# A minibinder on the surface of a sulfur carrier protein

The starting design is a 66-residue helical minibinder that lays two helices and an N-terminal loop against its target, the molybdopterin synthase sulfur carrier subunit from the Asgard group.

Target sequence: MNVFVKLYATLRRFAPDDVELGGTFLVEIDTPTINGVLKSLGISAEQAKIIMVNGIRITDYNHNLSPNDTIVIFPPVGGG

Starting binder sequence: QNPPSSEDVNLENIDHVLDYLRRLLEDGVSPEEVRDMARIFARFLGERAAEFRRELEEIIRAHEAQ

In silico complex, binder last:
């Protein structure tokens, strides 16, 4: 299943090199959940402080995703 | 109730969101990226969104003057 991801700030290091600043990119996931997205990108739960799905903040990391959902992830502050 | 969240950011609280973005600027995140994030966060602030945008621009302006 494919979803779109947008990473901000220090998390941009986990995006493909050809993604422009502030760009979205396609990610194929095996498990259709927030945890599935994080696992596919190599992002730990501690690094994903704020997560939104289609413009709505989601706090349940087992929340089910649909194909072509847009996932936006923000890091914690003070992590440098 | 829940264990305290050491990094709790309440997106419905204007002071929390402003502090979060200010800290990102201090960490080296560009004003352009912060403004893009602000458009997203403003949607959670309801009627306080205009006040949020005004205060954020003051924070960015002060940062750019450094």
């Amino acid at each position: 299943m494919n979803v779109f991801v947008k990473l901000y700030a220090t998390l941009r290091r986990f995006a493909p090199d050809d993604v422009e600043l502030g760009g979205t990119f396609l990610v194929e996931i095996d498990t259709p959940t927030i945890n599935g997205v994080l696992k596919s990108l190599g992002i730990s739960a501690e690094q994903a402080k704020i997560i939104m799905v289609n413009g709505i903040r989601i706090t349940d990391y087992n929340h089910n995703l649909s194909p072509n959902d847009t996932i936006v992830i923000f890091p914690p502050v003070g992590g440098g | 109730q829940n264990p305290p969240s050491s990094e709790d950011v309440n997106l419905e609280n204007i002071d929390h969101v402003l502090d979060y973005l200010r800290r990102l600027l201090e960490d080296g995140v560009s004003p352009e990226e912060v403004r893009d994030m602000a458009r997203i966060f403003a949607r959670f602030l309801g009627e306080r969104a205009a006040e949020f945008r005004r205060e954020l621009e003051e924070i960015i302006r002060a940062h750019e003057a450094q």

Helix 2 of the binder runs across the target's strands, where its M37, I40, F41 and F44 cover a hydrophobic patch formed by target Y8, I50, M52 and F74. Earlier in that helix, E33 and D36 make polar contacts. From helix 1, Y20 and R23 reach V77 in the target's tail, while the binder's N-terminal loop makes backbone hydrogen bonds with target K49 and R57.

Nothing here was measured: the structures and outcomes all come from computational prediction.

## The hydrophobic patch and its borders

Round 1 makes two swaps in the starting binder, L11Q and F41H, and the modelled interface deteriorates sharply. Binder L11 originally lies against target I50 and R57, and F41 against target I50, M52 and F74. The variant cannot be placed reliably on the target. Polar side chains are probably a poor cover for this greasy surface, though the effects of the two swaps cannot be separated.

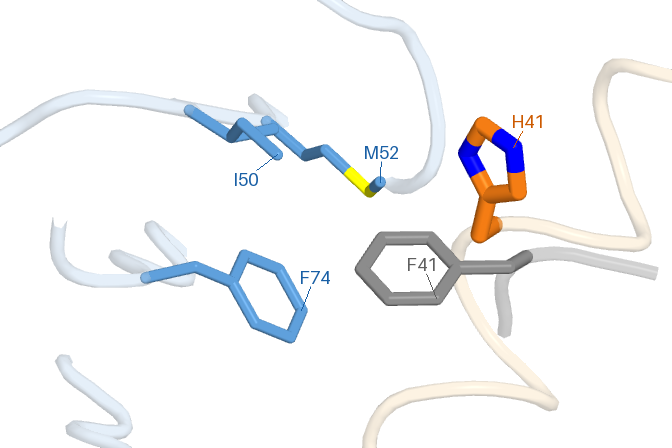
F41H beside target I50, M52 and F74, with the variant laid onto the earlier pose, the old side chain in gray, the new one in orange and target residues in blue. Here and below, any dashes link polar atoms that lie close in one sampled model; some don't hold up in repeat predictions, and the text doesn't count them.

Round 2 tries D36H, and the modelled interface improves. The aspartate in helix 2 forms a salt bridge with target K6 and both touches and hydrogen-bonds to target Y8. Histidine gives up the salt bridge, keeps both interactions with Y8 and reaches target G22, while binder E32 settles against target L21. A ring that offers a broad face as well as a hydrogen bond may suit this edge better than a charge does. D36H is carried forward.

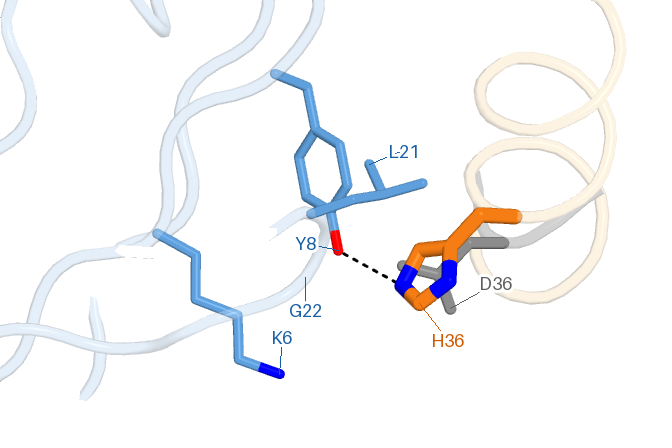
D36H with target K6, Y8, L21 and G22.

Round 3 combines L11S with D27P, and predicted affinity is much lower. Serine loses the leucine's hold on target I50 and R57. In helix 1, proline loses the hydrogen bond that D27 makes to the backbone of target G78. Either loss could matter, as could proline's constraint on the helix, and a new contact between binder F44 and target G55 does not compensate. Neither swap is kept.

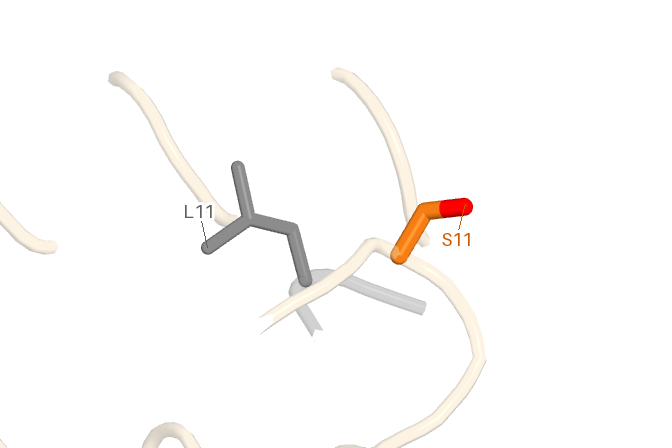
L11S, with the old binder laid onto the new pose and no target residue near enough to draw.

## Helix 2 beside target L21

Round 4 introduces E32V, which leaves predicted affinity about the same. The glutamate rests against target L21, whereas the shorter valine only grazes it. This contact seems to contribute little, and the best design so far retains E32.

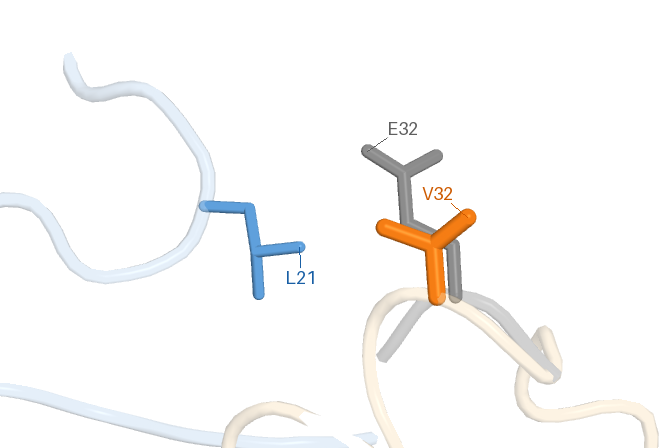
E32V next to target L21.

Round 5 pairs E33I with M37L and is strongly disfavored by the calculation. In the best design so far, E33 hydrogen-bonds to the backbone of target A9, forms a salt bridge with target R12 and touches target L21. Binder M37 lies on target Y8 and F74. The variant has no dependable placement and is dropped. Isoleucine cannot make either polar interaction, a plausible cause, but the branched leucine may also fit less well than a flexible methionine.

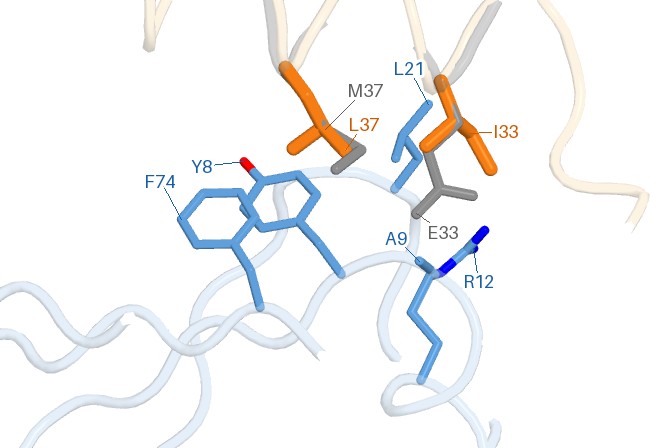
E33I and M37L laid onto the earlier pose, with target Y8, A9, R12, L21 and F74.

Round 6 tests E32L, and the modelled interface is essentially unchanged. Leucine leans on target L21, as glutamate does. Taken with the valine result, this suggests that making binder position 32 hydrophobic earns nothing, even next to a hydrophobic partner. E32 stays.

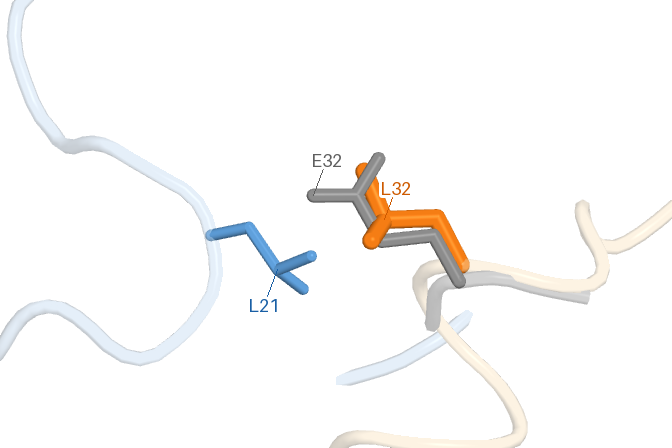
E32L next to target L21.

## The central patch and outlying positions

In round 7 the swap is F41Y, and predicted affinity is far lower. Phenylalanine sits among target I50, M52 and F74, but with tyrosine the calculation finds no convincing arrangement of the complex. The only addition is a hydroxyl, so this site probably lacks the room, or the polar partner, to accommodate it. F41 is retained.

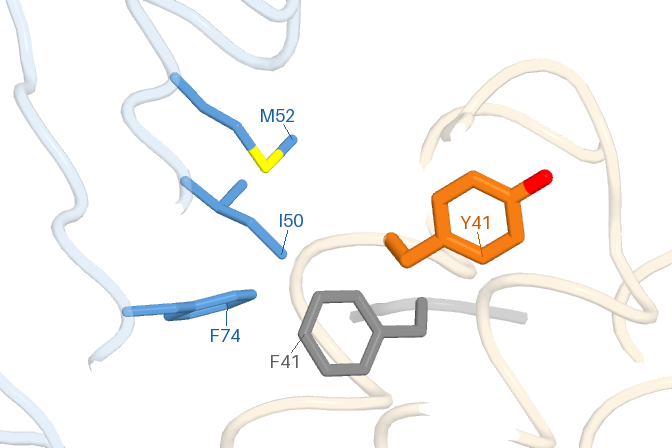
F41Y among target I50, M52 and F74.

Round 8 puts V29Y in the loop between helices 1 and 2, and the modelled interface deteriorates greatly. Valine touches target A9. Tyrosine keeps that contact, extends to target T10 and hydrogen-bonds to its backbone, but binder H36 loses its hydrogen bond to target Y8. The larger residue may gain its local contacts by shifting helix 2. The swap is discarded.

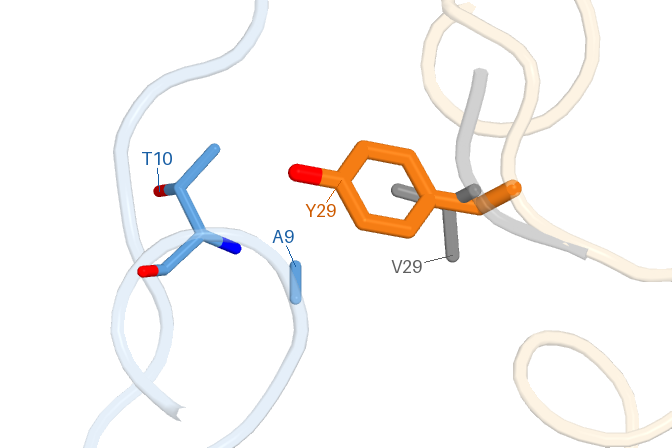
V29Y with target A9 and T10.

Round 9 makes R53L in helix 3, and the calculation is indifferent to it. Neither arginine nor leucine engages the target consistently, which fits the neutral result. The best design so far stays as it is.

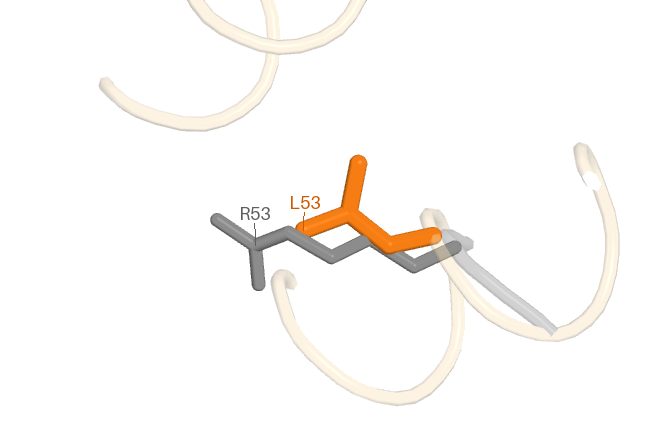
R53L, with no target residue close enough to be shown.

Round 10 brings F41W, which the calculation heavily disfavors. Tryptophan meets the same target residues as phenylalanine, I50, M52 and F74, so the contacts alone do not explain the result. With the histidine and tyrosine variants also faring badly, a reasonable inference is that the site prefers a wholly nonpolar ring of phenylalanine's size. F41 remains.

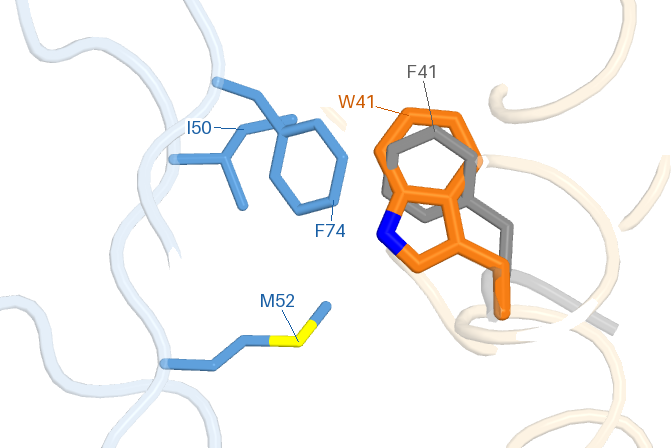
F41W among target I50, M52 and F74.

Round 11 joins E7D to Y20Q, and predicted affinity falls steeply. Binder E7 bonds to target K49 through the backbone, an interaction that aspartate could in principle preserve. Binder Y20 spans target I50 and V77 and hydrogen-bonds to the backbone of target P75. Losing that ring is the likelier cause, but the variant's position on the target is uncertain and neither swap is tested alone. Both are set aside.

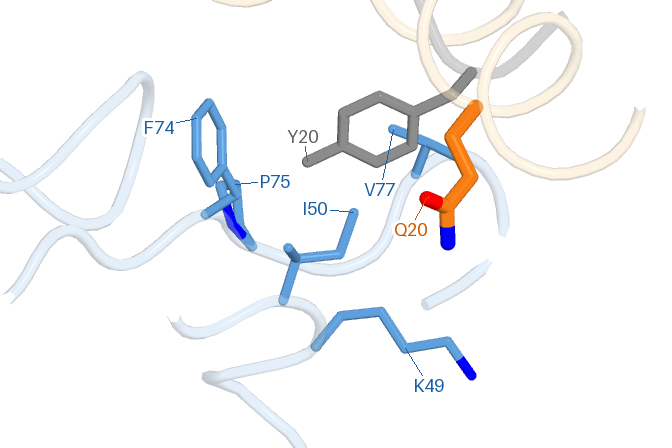
Y20Q with target K49, I50, F74, P75 and V77.

Round 12 alters helix 2 with I40V and F44Y, and the modelled interface deteriorates. Valine still touches target M52 and F74 but, unlike isoleucine, falls short of target Y8. Binder H36 also loses its packing and hydrogen bond with Y8. The new tyrosine keeps the contact of F44 with target M52 and adds a hydrogen bond to the backbone of target G55. That gain apparently fails to offset the looser fit around Y8, and the pair is not kept.

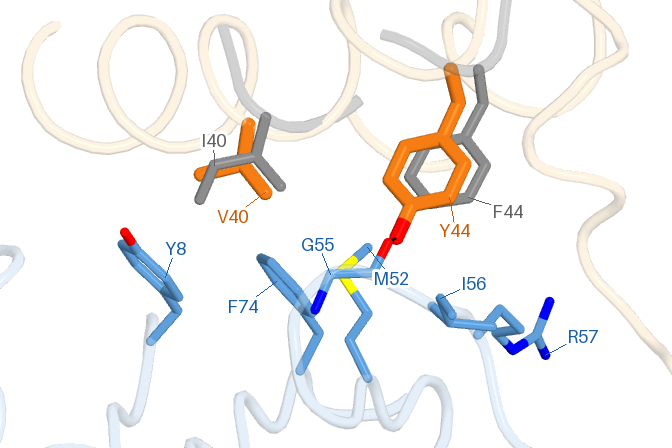
I40V and F44Y with target Y8, M52, G55, I56, R57 and F74.

## The target's tail and the region around A9

Round 13 applies R23G and E64L, and predicted affinity is higher. In helix 1, arginine lies against target V77, which glycine scarcely reaches. Position 64, in helix 3, has no lasting contact with the target before or after. The contacts do not account for the gain, and neither swap can be credited alone. Both join D36H in the best design so far.

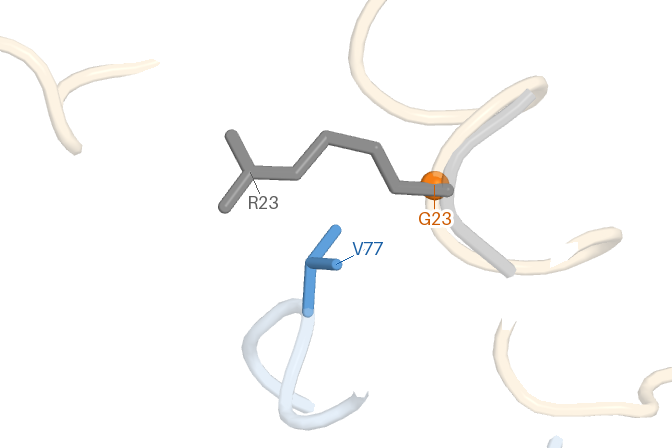
R23G near target V77.

With E33R in round 14, the modelled interface deteriorates severely. Glutamate bonds to the backbone of target A9, pairs with target R12 and touches target L21, whereas the arginine variant cannot be docked with confidence. Reversing the charge would put a cation beside R12 and remove a hydrogen-bond acceptor, which points to a need for an acidic side chain here. The swap is rejected.

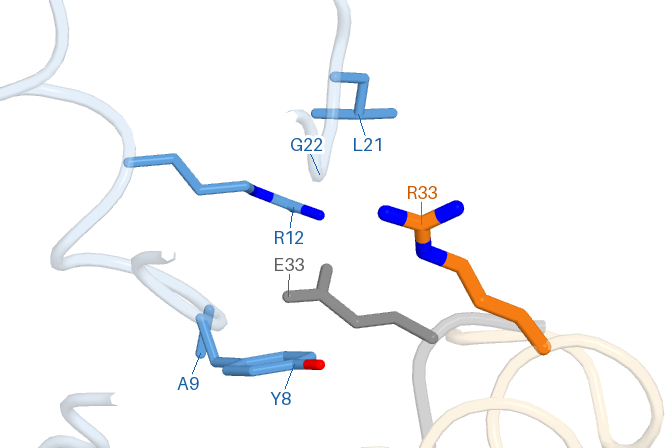
E33R with target Y8, A9, R12, L21 and G22.

Round 15 changes helix 1 with Y20F and L24M, a pair strongly disfavored by the calculation. Beforehand, Y20 rests on target I50 and V77 and bonds to the backbone of target P75, while L24 just brushes target P76 and V77. Afterwards no reliable binding geometry emerges. Phenylalanine keeps the ring but lacks the hydroxyl, hinting that the hydrogen bond matters, although methionine could also be responsible. Neither swap is adopted.

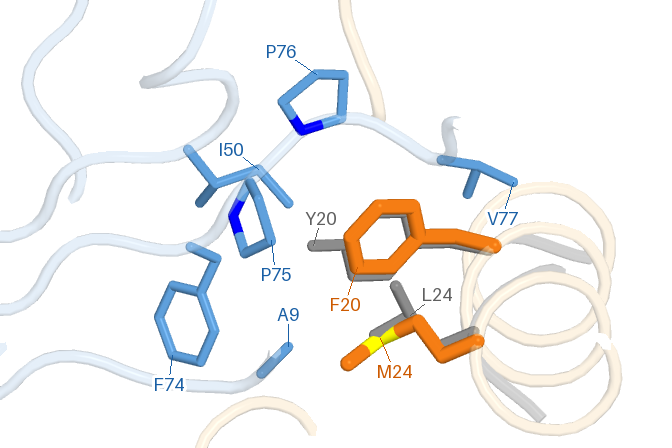
Y20F and L24M laid onto the earlier pose, with target A9, I50, F74, P75, P76 and V77.

Round 16 couples E33D with E55R and is favored by the calculation. Aspartate preserves the glutamate's interactions with the target: the hydrogen bond to the A9 backbone, the salt bridge with R12 and the contact with L21. Binder position 55, in helix 3, makes no consistent target contact in either form. The shorter acid may hold the same partners with less flexibility, or the arginine may act indirectly, but the contacts do not settle the matter. Both swaps are carried forward.

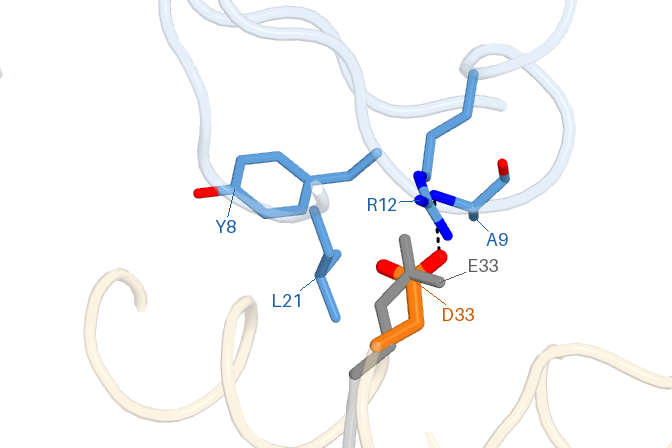
E33D with target Y8, A9, R12 and L21.

Round 17 tries M37Y, and predicted affinity is much lower. Like methionine, tyrosine touches target Y8 and F74, and it also meets target A9 and hydrogen-bonds to its backbone. However, binder D33 loses its own bond to A9, and both E32 and D33 lose touch with target L21. The ring appears to displace this part of helix 2. M37 is retained.

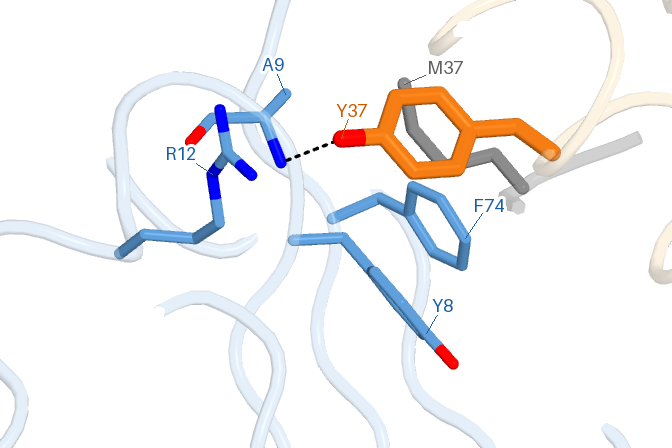
M37Y with target Y8, A9, R12 and F74.

Round 18 makes V29H, and the modelled interface deteriorates sharply. Histidine adds target T10 to the valine's contact with target A9. Meanwhile binder D33 loses its hydrogen bond to the A9 backbone, and E32 and D33 come away from target L21. As with tyrosine at this position, a bulky ring seems to reach farther at the expense of helix 2, and V29 stays.

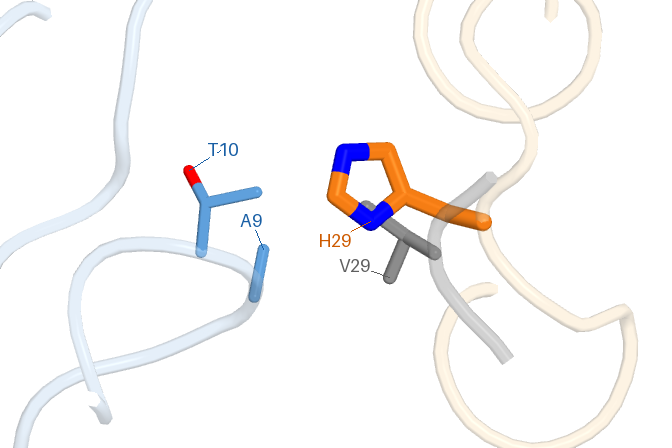
V29H with target A9 and T10.

## The assembled interface

The best design overall comes from round 16 and carries R23G, E33D, D36H, E55R and E64L. Its interface is modelled with confidence, and the calculation favors it over the start by a wide margin.

Final binder sequence: QNPPSSEDVNLENIDHVLDYLRGLLEDGVSPEDVRHMARIFARFLGERAAEFRRRLEEIIRAHLAQ

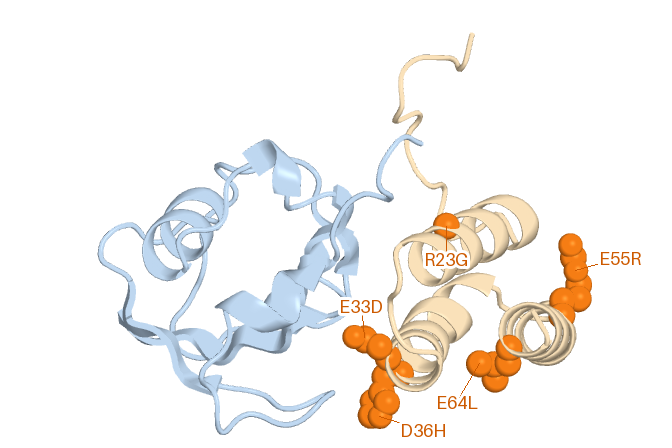
The whole final complex, with the target in pale blue, the binder in pale orange and the side chains that differ from the start as orange spheres.

## What this target asks of a binder

The predictions favor a closely fitted nonpolar surface over target Y8, I50, M52 and F74. The binder supplies it with a flexible methionine at 37, isoleucine at 40 and phenylalanines at 41 and 44. The evidence is clearest at 41, where even other aromatic residues are strongly disfavored.

Around this centre, the calculation prefers an acid at binder position 33, facing target R12 and the A9 backbone, histidine over aspartate at 36 beside target Y8, and a compact valine at 29. The favored design also keeps Y20, whose ring and hydroxyl suit the target's tail, D27 bonded to target G78, and L11 against target I50 and R57, although support for these comes only from paired swaps. Its N-terminal loop holds target K49 and R57 by backbone hydrogen bonds, with a salt bridge from binder D8 to R57. Binder positions 32 and 53 tolerate the swaps tried, and 23 can do without a side chain.

The predictions argue against polarity or extra bulk in the hydrophobic centre, a positive charge facing target R12, and rings at binder positions 29 or 37. They also caution against pursuing a new hydrogen bond when it costs helix 2 its existing contacts with target Y8, A9 or L21.